# Mutating a minibinder against a Chitinophagaceae nuclear transport factor 2 family protein

The binder covers a helical face and the neighbouring exposed strand edge of its target, a nuclear transport factor 2 family protein from Chitinophagaceae. All structures and outcomes here are computed predictions, untested by experiment.

Target sequence: MNKRNAELQSIKNTITLYIGGIYTGDIEMLRKAFHPKAMMYGTSPDNVTIVEIEGLYNFVASHKPLSETGEPHYCFISSIQYAGNAASVEMIGESAYGNDYTNYFQLLKIDGKWVIASKSYNATASKP

Starting binder, 82 residues: KKTYIVRIDLKDEIIFVPYNDLDELIEEAKEIAKEYPDDEIGEVYLDVLDDDDDDDDELKTQRLYYIGNDDVEFIIRSEDDD

Folding the sequences together gives this model.
């Protein structure tokens, strides 16, 4: 019971590093959230993205961070599930870079630390 | 420069609100809490993102104490802040 709550908090902490990294544009914070071999899979109306996670870092580095807008940015976790050393997280309501994202994270606990091994997403333009 | 993230554990979801002004963020978190019955609000946390001090893998996290919807107040532990 206390162990389960501790594991859930650790998973949330890893997702918080992702959220903070995106908000500030801090690539090193994103590297702390993701496994070095993590993959990203995404769809948008006219494109499919399948890249190593470095592609996310390059994209974030080439764009204005959300923190420079001056407005609050909301992210919602709608599901956290884990079993043993594997977890999944669904995050909805992320608006960034002119798009609205639904994100699906797959996490692994490796050497005592939860890290993101995979991010998949669907992106739609915020304003058609 | 510091960035703050409030995490609000709710019955059916977890809300994350990053912002770079703590006082405004706490007020926004109070407004969010008023949208829910007290028994649907679980734990609330404040994470502080600061790139200068400790470069390890962990966030600086503080638990906020939530006090009811009619008199919503989050109490930040300040013992280590001086």
């Amino acid at each position: 019971m206390n162990k389960r709550n501790a594991e859930l908090q650790s998973i949330k902490n890893t997702i918080t590093l992702y959220i903070g990294g995106i908000y500030t544009g801090d690539i090193e914070m994103l590297r702390k959230a993701f496994h070095p071999k993590a993959m990203m899979y995404g769809t948008s109306p006219d494109n499919v993205t399948i890249v190593e996670i470095e592609g996310l870092y390059n994209f974030v580095a080439s764009h204005k961070p959300l923190s420079e807008t001056g407005e609050p940015h909301y992210c919602f976790i709608s599901s956290i599930q884990y079993a043993g050393n594997a977890a999944s997280v669904e995050m909805i309501g992320e608006s960034a870079y002119g798009n609205d994202y639904t994100n699906y994270f797959q996490l692994l606990k490796i050497d005592g630390k939860w890290v993101i091994a995979s991010k998949s997403y669907n992106a739609t333009a915020s304003k058609p | 420069k510091k960035t703050y993230i409030v995490r609000i554990d709710l019955k059916d979801e977890i809300i994350f609100v990053p912002y770079n002004d703590l006082d405004e963020l706490i007020e926004e978190a109070k407004e969010i809490a008023k949208e829910y019955p007290d028994d649907e609000i679980g734990e609330v946390y404040l994470d502080v993102l600061d790139d200068d001090d400790d470069d390890d893998d962990e966030l600086k996290t503080q638990r906020l104490y939530y006090i009811g919807n009619d008199d919503v107040e989050f109490i930040i532990r300040s013992e280590d802040d001086d």

Initially, the binder's second strand pairs with that edge, with backbone hydrogen bonds from I14 and F16 to target I77 and C75. Its other strands lie against the helical face. Each round mutates the best design so far and is compared with it.

## Round 1: V17I and N20D

With V17I and N20D, the predicted interaction is undisturbed. The slightly larger isoleucine rests on target Y74 as valine does, and loop residue 20 only grazes target Y23 and S67 in either form. Neither mutation is kept.

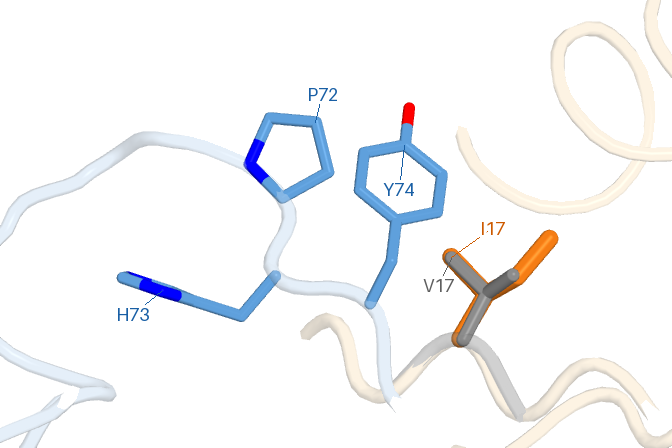
V17I beside target P72, H73 and Y74, with the old side chain gray, the new one orange and target residues blue. These views use one predicted model apiece and draw its polar contacts as dashes; only those that persist from model to model count as bonds in the text.

## Round 2: R7P and E13P

The R7P/E13P variant behaves as a severely compromised binder in the prediction, with no reliable placement, and is dropped. Beforehand, R7 hydrogen-bonds to target N13, while loop residue E13 makes little contact. Proline lacks a backbone amide hydrogen and may disrupt the first strand or the following loop.

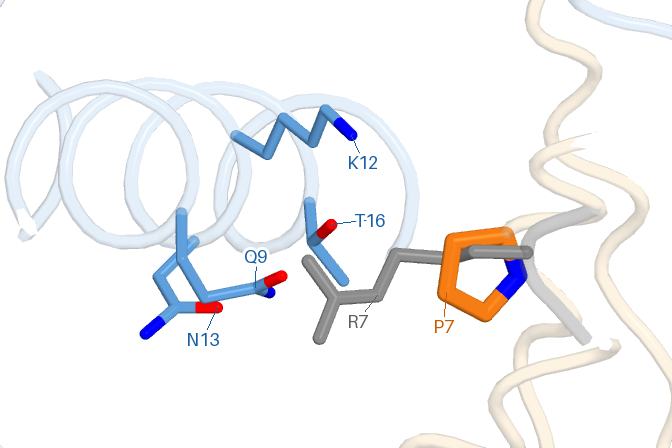
R7P beside target Q9, K12, N13 and T16.

## Round 3: Y19H and D55S

The binder is changed by Y19H and D55S, with no net effect on predicted binding. Y19, on the second strand, lies along target G70, E71 and P72 and hydrogen-bonds to the G70 backbone, whereas histidine merely brushes target Y23. Loop residue 55 loses a marginal contact with target K32. These contacts appear dispensable, and the starting design stays.

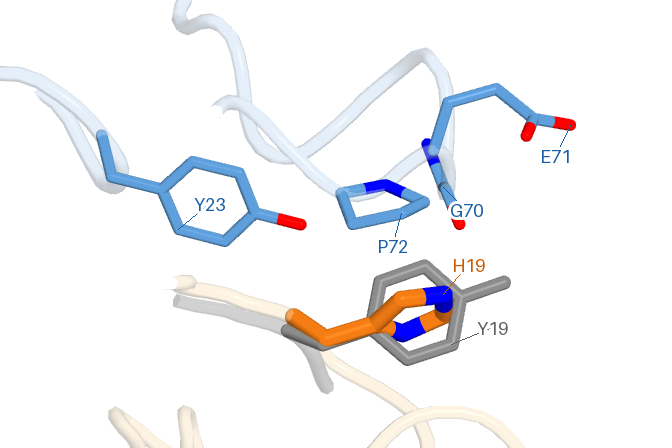
Y19H beside target Y23, G70, E71 and P72.

## Round 4: E13W and D47L

As long as E13W and D47L are included, the binder is expected to track the best design so far closely. Tryptophan settles against target F76 and S78, but third-strand residue 47 largely leaves target T16, and binder R7 loses its bond to target N13. Gains and losses may cancel, and the pair is set aside.

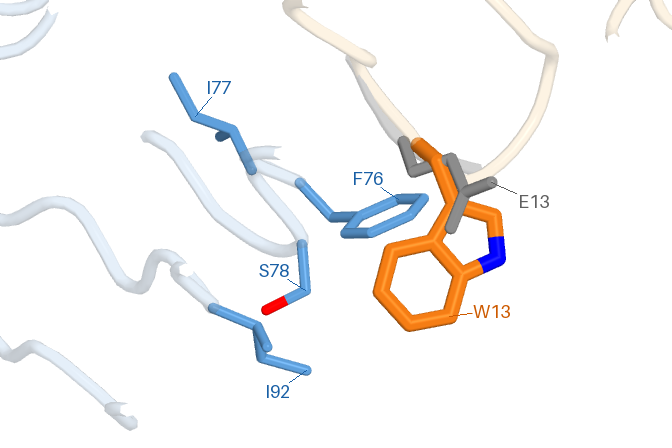
E13W beside target F76, I77 and S78.

## Round 5: I14P and Y45P

With I14P and Y45P, predicted affinity decreases sharply, and no dependable complex emerges. I14 normally touches target K12 and I77, and third-strand Y45 touches target Q9. Proline at 14 cannot donate a backbone hydrogen bond, so it plausibly breaks the strand pairing, although Y45P could also damage the binder's own sheet. Both are discarded.

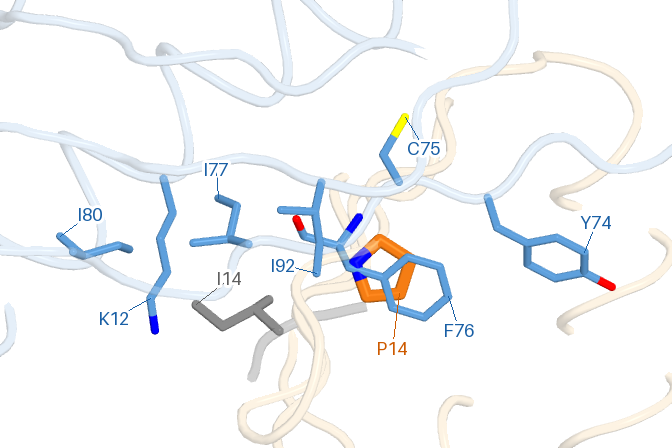
I14P laid onto the earlier design's pose, beside target K12, C75, F76 and I77.

## Round 6: I14T and E58P

Once I14T and E58P are adopted, the binder is predicted to bind more tightly. Threonine, branched like isoleucine and well suited to strands, preserves the pairing with target I77 and adds a hydrogen bond to target K12. In a loop, P58 rests against target L17 and K32, where glutamate has no lasting contact. Binder R7 and D9 also gain hydrogen bonds, while D57 loses its salt bridge to target K113. Either mutation could drive the gain, and both carry forward.

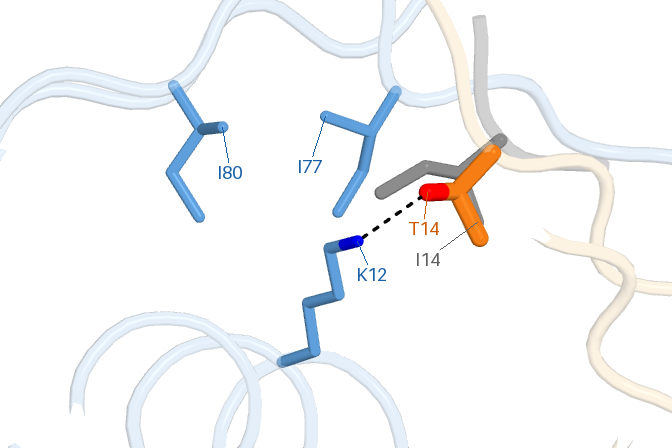
I14T beside target K12, I77 and I80.

## Round 7: I5H and E13H

Due to I5H and E13H, the modelled interaction is badly undermined, and both are rejected. First-strand residue 5 only skims target T16, I19 and G20 before and after, and residue 13 stays equally peripheral. Binder P18 and Y19 lose hydrogen bonds to the target backbone. Polar histidine may fit poorly at position 5, but the local contacts do not explain so large a drop.

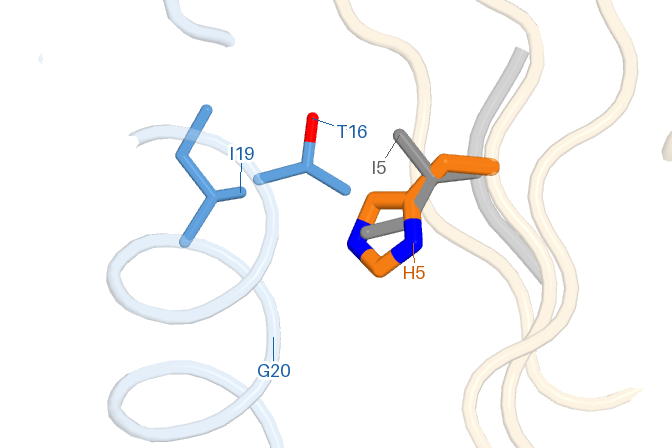
I5H beside target T16, I19 and G20.

## Round 8: F16W and Y19N

The F16W/Y19N variant behaves as a compromised binder in the prediction and is not kept. Tryptophan retains target I19 and I77 and also reaches target K12, I15 and T16, while binder R7 loses hydrogen bonds to target Q9 and N13. The bulky ring may disturb this polar network. Asparagine also gives up the target's G70–P72 loop, so the cause remains uncertain.

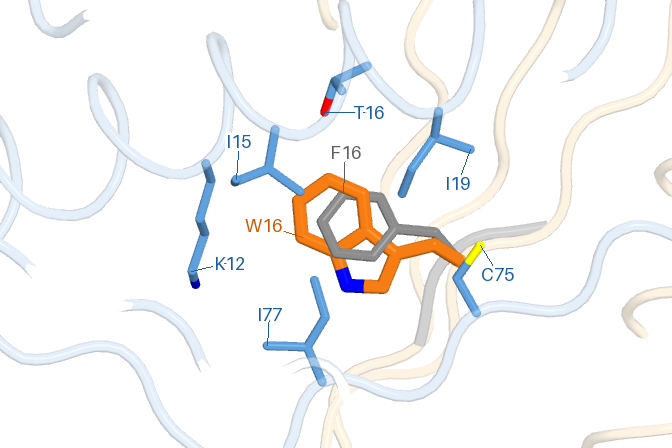
F16W beside target K12, I15, T16, I19 and I77.

## Round 9: N20D and I32V

The binder receives N20D and I32V, and no net change in computed binding follows. Residue 20 remains peripheral, and the shorter valine, in the first helix, still reaches target Y74. Hydrogen bonds from binder P18 and Y19 disappear here too, suggesting that their loss alone does not explain round 7. Neither mutation is retained.

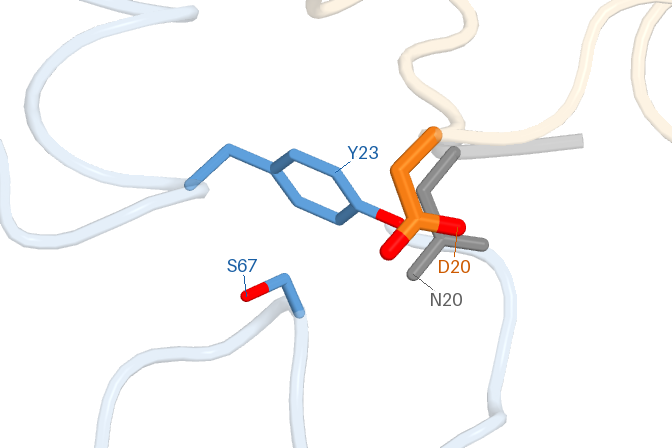
N20D beside target Y23 and S67.

## Round 10: F16V and Y19H

As long as F16V and Y19H are included, the binder is expected to outbind the best design so far. Valine maintains the pairing with target C75 and the packing on target I19 and I77, so a ring seems unnecessary. Histidine touches target E71 and P72 but lacks tyrosine's bond to G70. Binder I5, N20 and L59 gain contacts, perhaps because a compact, strand-favoring valine lets the sheet seat better. Y19H also appears in neutral round 3, but the different background prevents assigning credit. Both carry forward.

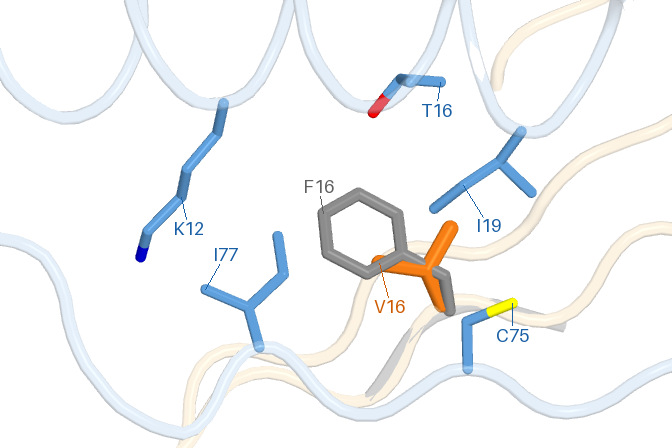
F16V beside target I19, C75 and I77.

## Round 11: I15M and H19M

With I15M and H19M, predicted affinity stays put. On the second strand, M15 covers target F76 as isoleucine does, and M19 holds target P72 while releasing E71. Both sites seem to accept a flexible nonpolar side chain, but the pair is not adopted.

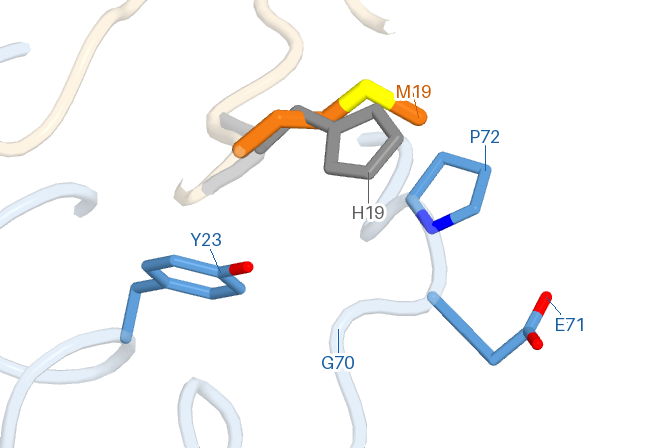
H19M beside target Y23, G70, E71 and P72.

## Round 12: D9T and T14N

Once D9T and T14N are introduced, the binder is predicted to bind more loosely. First-strand residue 9 loses its salt bridge to target K12 and its hydrogen bond to target Q9. N14 preserves threonine's hydrogen bonds, though not its packing against target K12. Removing the negative charge is the likelier cause, but it is not isolated. Both are dropped.

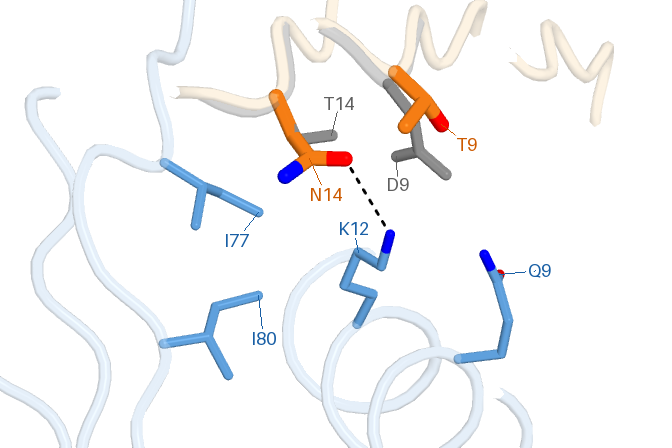
T14N and D9T beside target Q9, K12 and I77.

## Round 13: E13M and P18A

Due to E13M and P18A, the predicted interaction is reinforced. Methionine lies against target F76, a nonpolar surface that glutamate hardly reaches. On the second strand, alanine keeps the contact with target Y23 and the backbone bond to target H73, while giving up proline's packing on target I19 and H73. The new hydrophobic contact or a less constrained strand could account for the gain. Both carry forward.

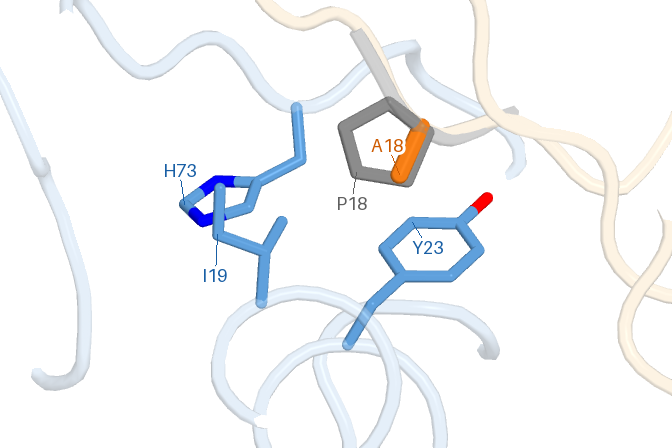
P18A beside target I19, Y23 and H73.

## Round 14: K1M and T3V

The K1M/T3V variant is modelled as equivalent to the best design so far and is set aside. Terminal methionine adds a contact with target T24, while first-strand V3 sits on target Y23 and T24 like the similarly shaped threonine. The hydroxyl therefore seems inessential.

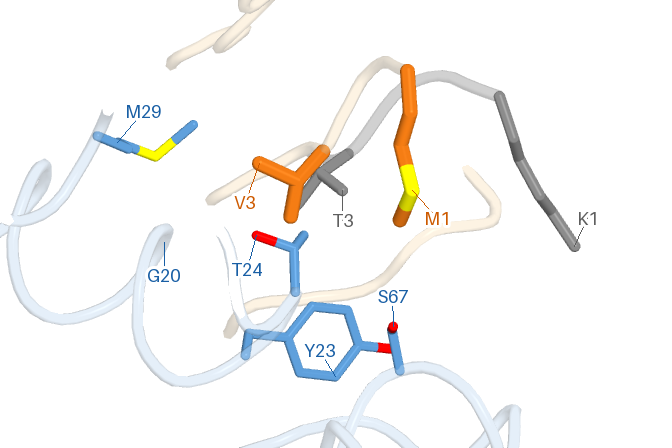
T3V and K1M beside target Y23 and T24.

## Round 15: A18F and D47Y

The binder is changed by A18F and D47Y, with no net effect on predicted binding. Phenylalanine extends beyond target Y23 to T16, I19 and G20, but binder residues 47 and 5 lose their packing on target T16. Contact may be redistributed more than improved, and neither mutation is kept.

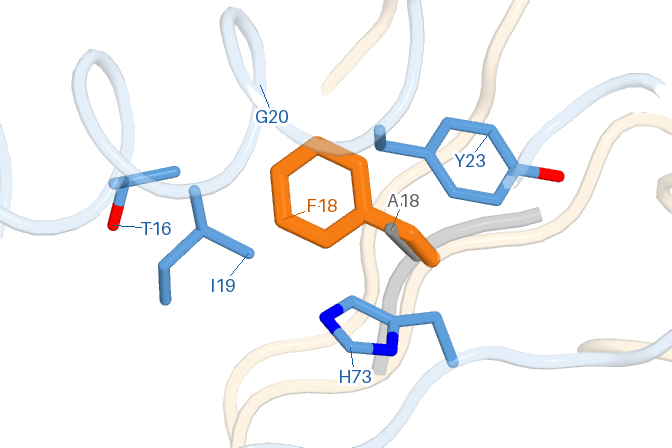
A18F beside target T16, I19, G20 and Y23.

## Round 16: K1M and N20D

With K1M and N20D included, the binder is expected to match the best design so far, which stays unchanged. This time M1 finds no stable partner. D20 keeps a backbone hydrogen bond to target Y23 but loses asparagine's bond to the target S67 backbone, apparently at little cost.

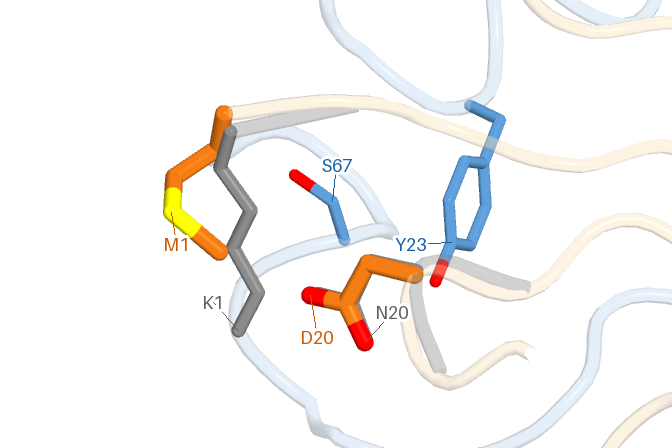
N20D and K1M with target Y23 and S67.

## Round 17: V16M and E43Q

In the event of V16M and E43Q, affinity is predicted to hold steady. Methionine preserves valine's contacts and adds target T16, perhaps fitting through its flexibility. Third-strand residue 43 loses only glancing contacts with target M1, N5 and Q9. The pair is not retained.

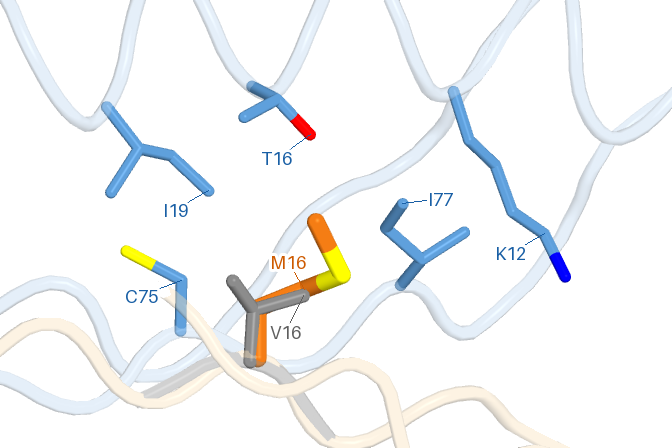
V16M beside target T16, I19, C75 and I77.

## The design with E13M, I14T, F16V, P18A, Y19H and E58P

The best design overall comes from round 13. Its modelled interface is confident, and it is predicted to bind far better than the start.

Final sequence: KKTYIVRIDLKDMTIVVAHNDLDELIEEAKEIAKEYPDDEIGEVYLDVLDDDDDDDDPLKTQRLYYIGNDDVEFIIRSEDDD

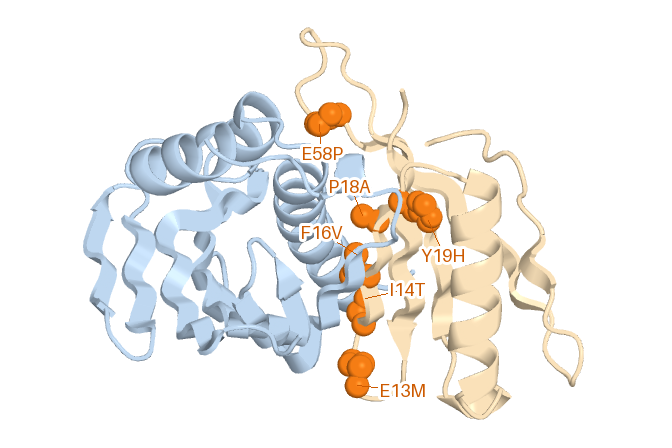
The final complex, with the target pale blue, the binder pale orange and side chains that differ from the start as orange spheres.

## What this target wants from a binder

The predictions favor a binder strand whose residues 14, 16 and 18 pair with the backbone of target I77, C75 and H73. Threonine suits position 14, where it can also bond to target K12. Valine or methionine suits 16, and alanine suffices at 18, although phenylalanine is tolerated. Nonpolar side chains at binder 13, 15 and 17 cover target F76 and Y74.

On the helical face, the favored designs keep binder R7 and D9 as polar partners for target Q9, K12 and N13, and place loop residue P58 against target L17 and K32. Binder positions 1, 19 and 20 appear more permissive.

The predictions argue against introducing proline at binder strand positions 7, 14 and 45, histidine at 5 or tryptophan at 16, and against removing the charge at 9, although each warning rests on paired mutations. Added contact alone does not reliably improve predicted binding.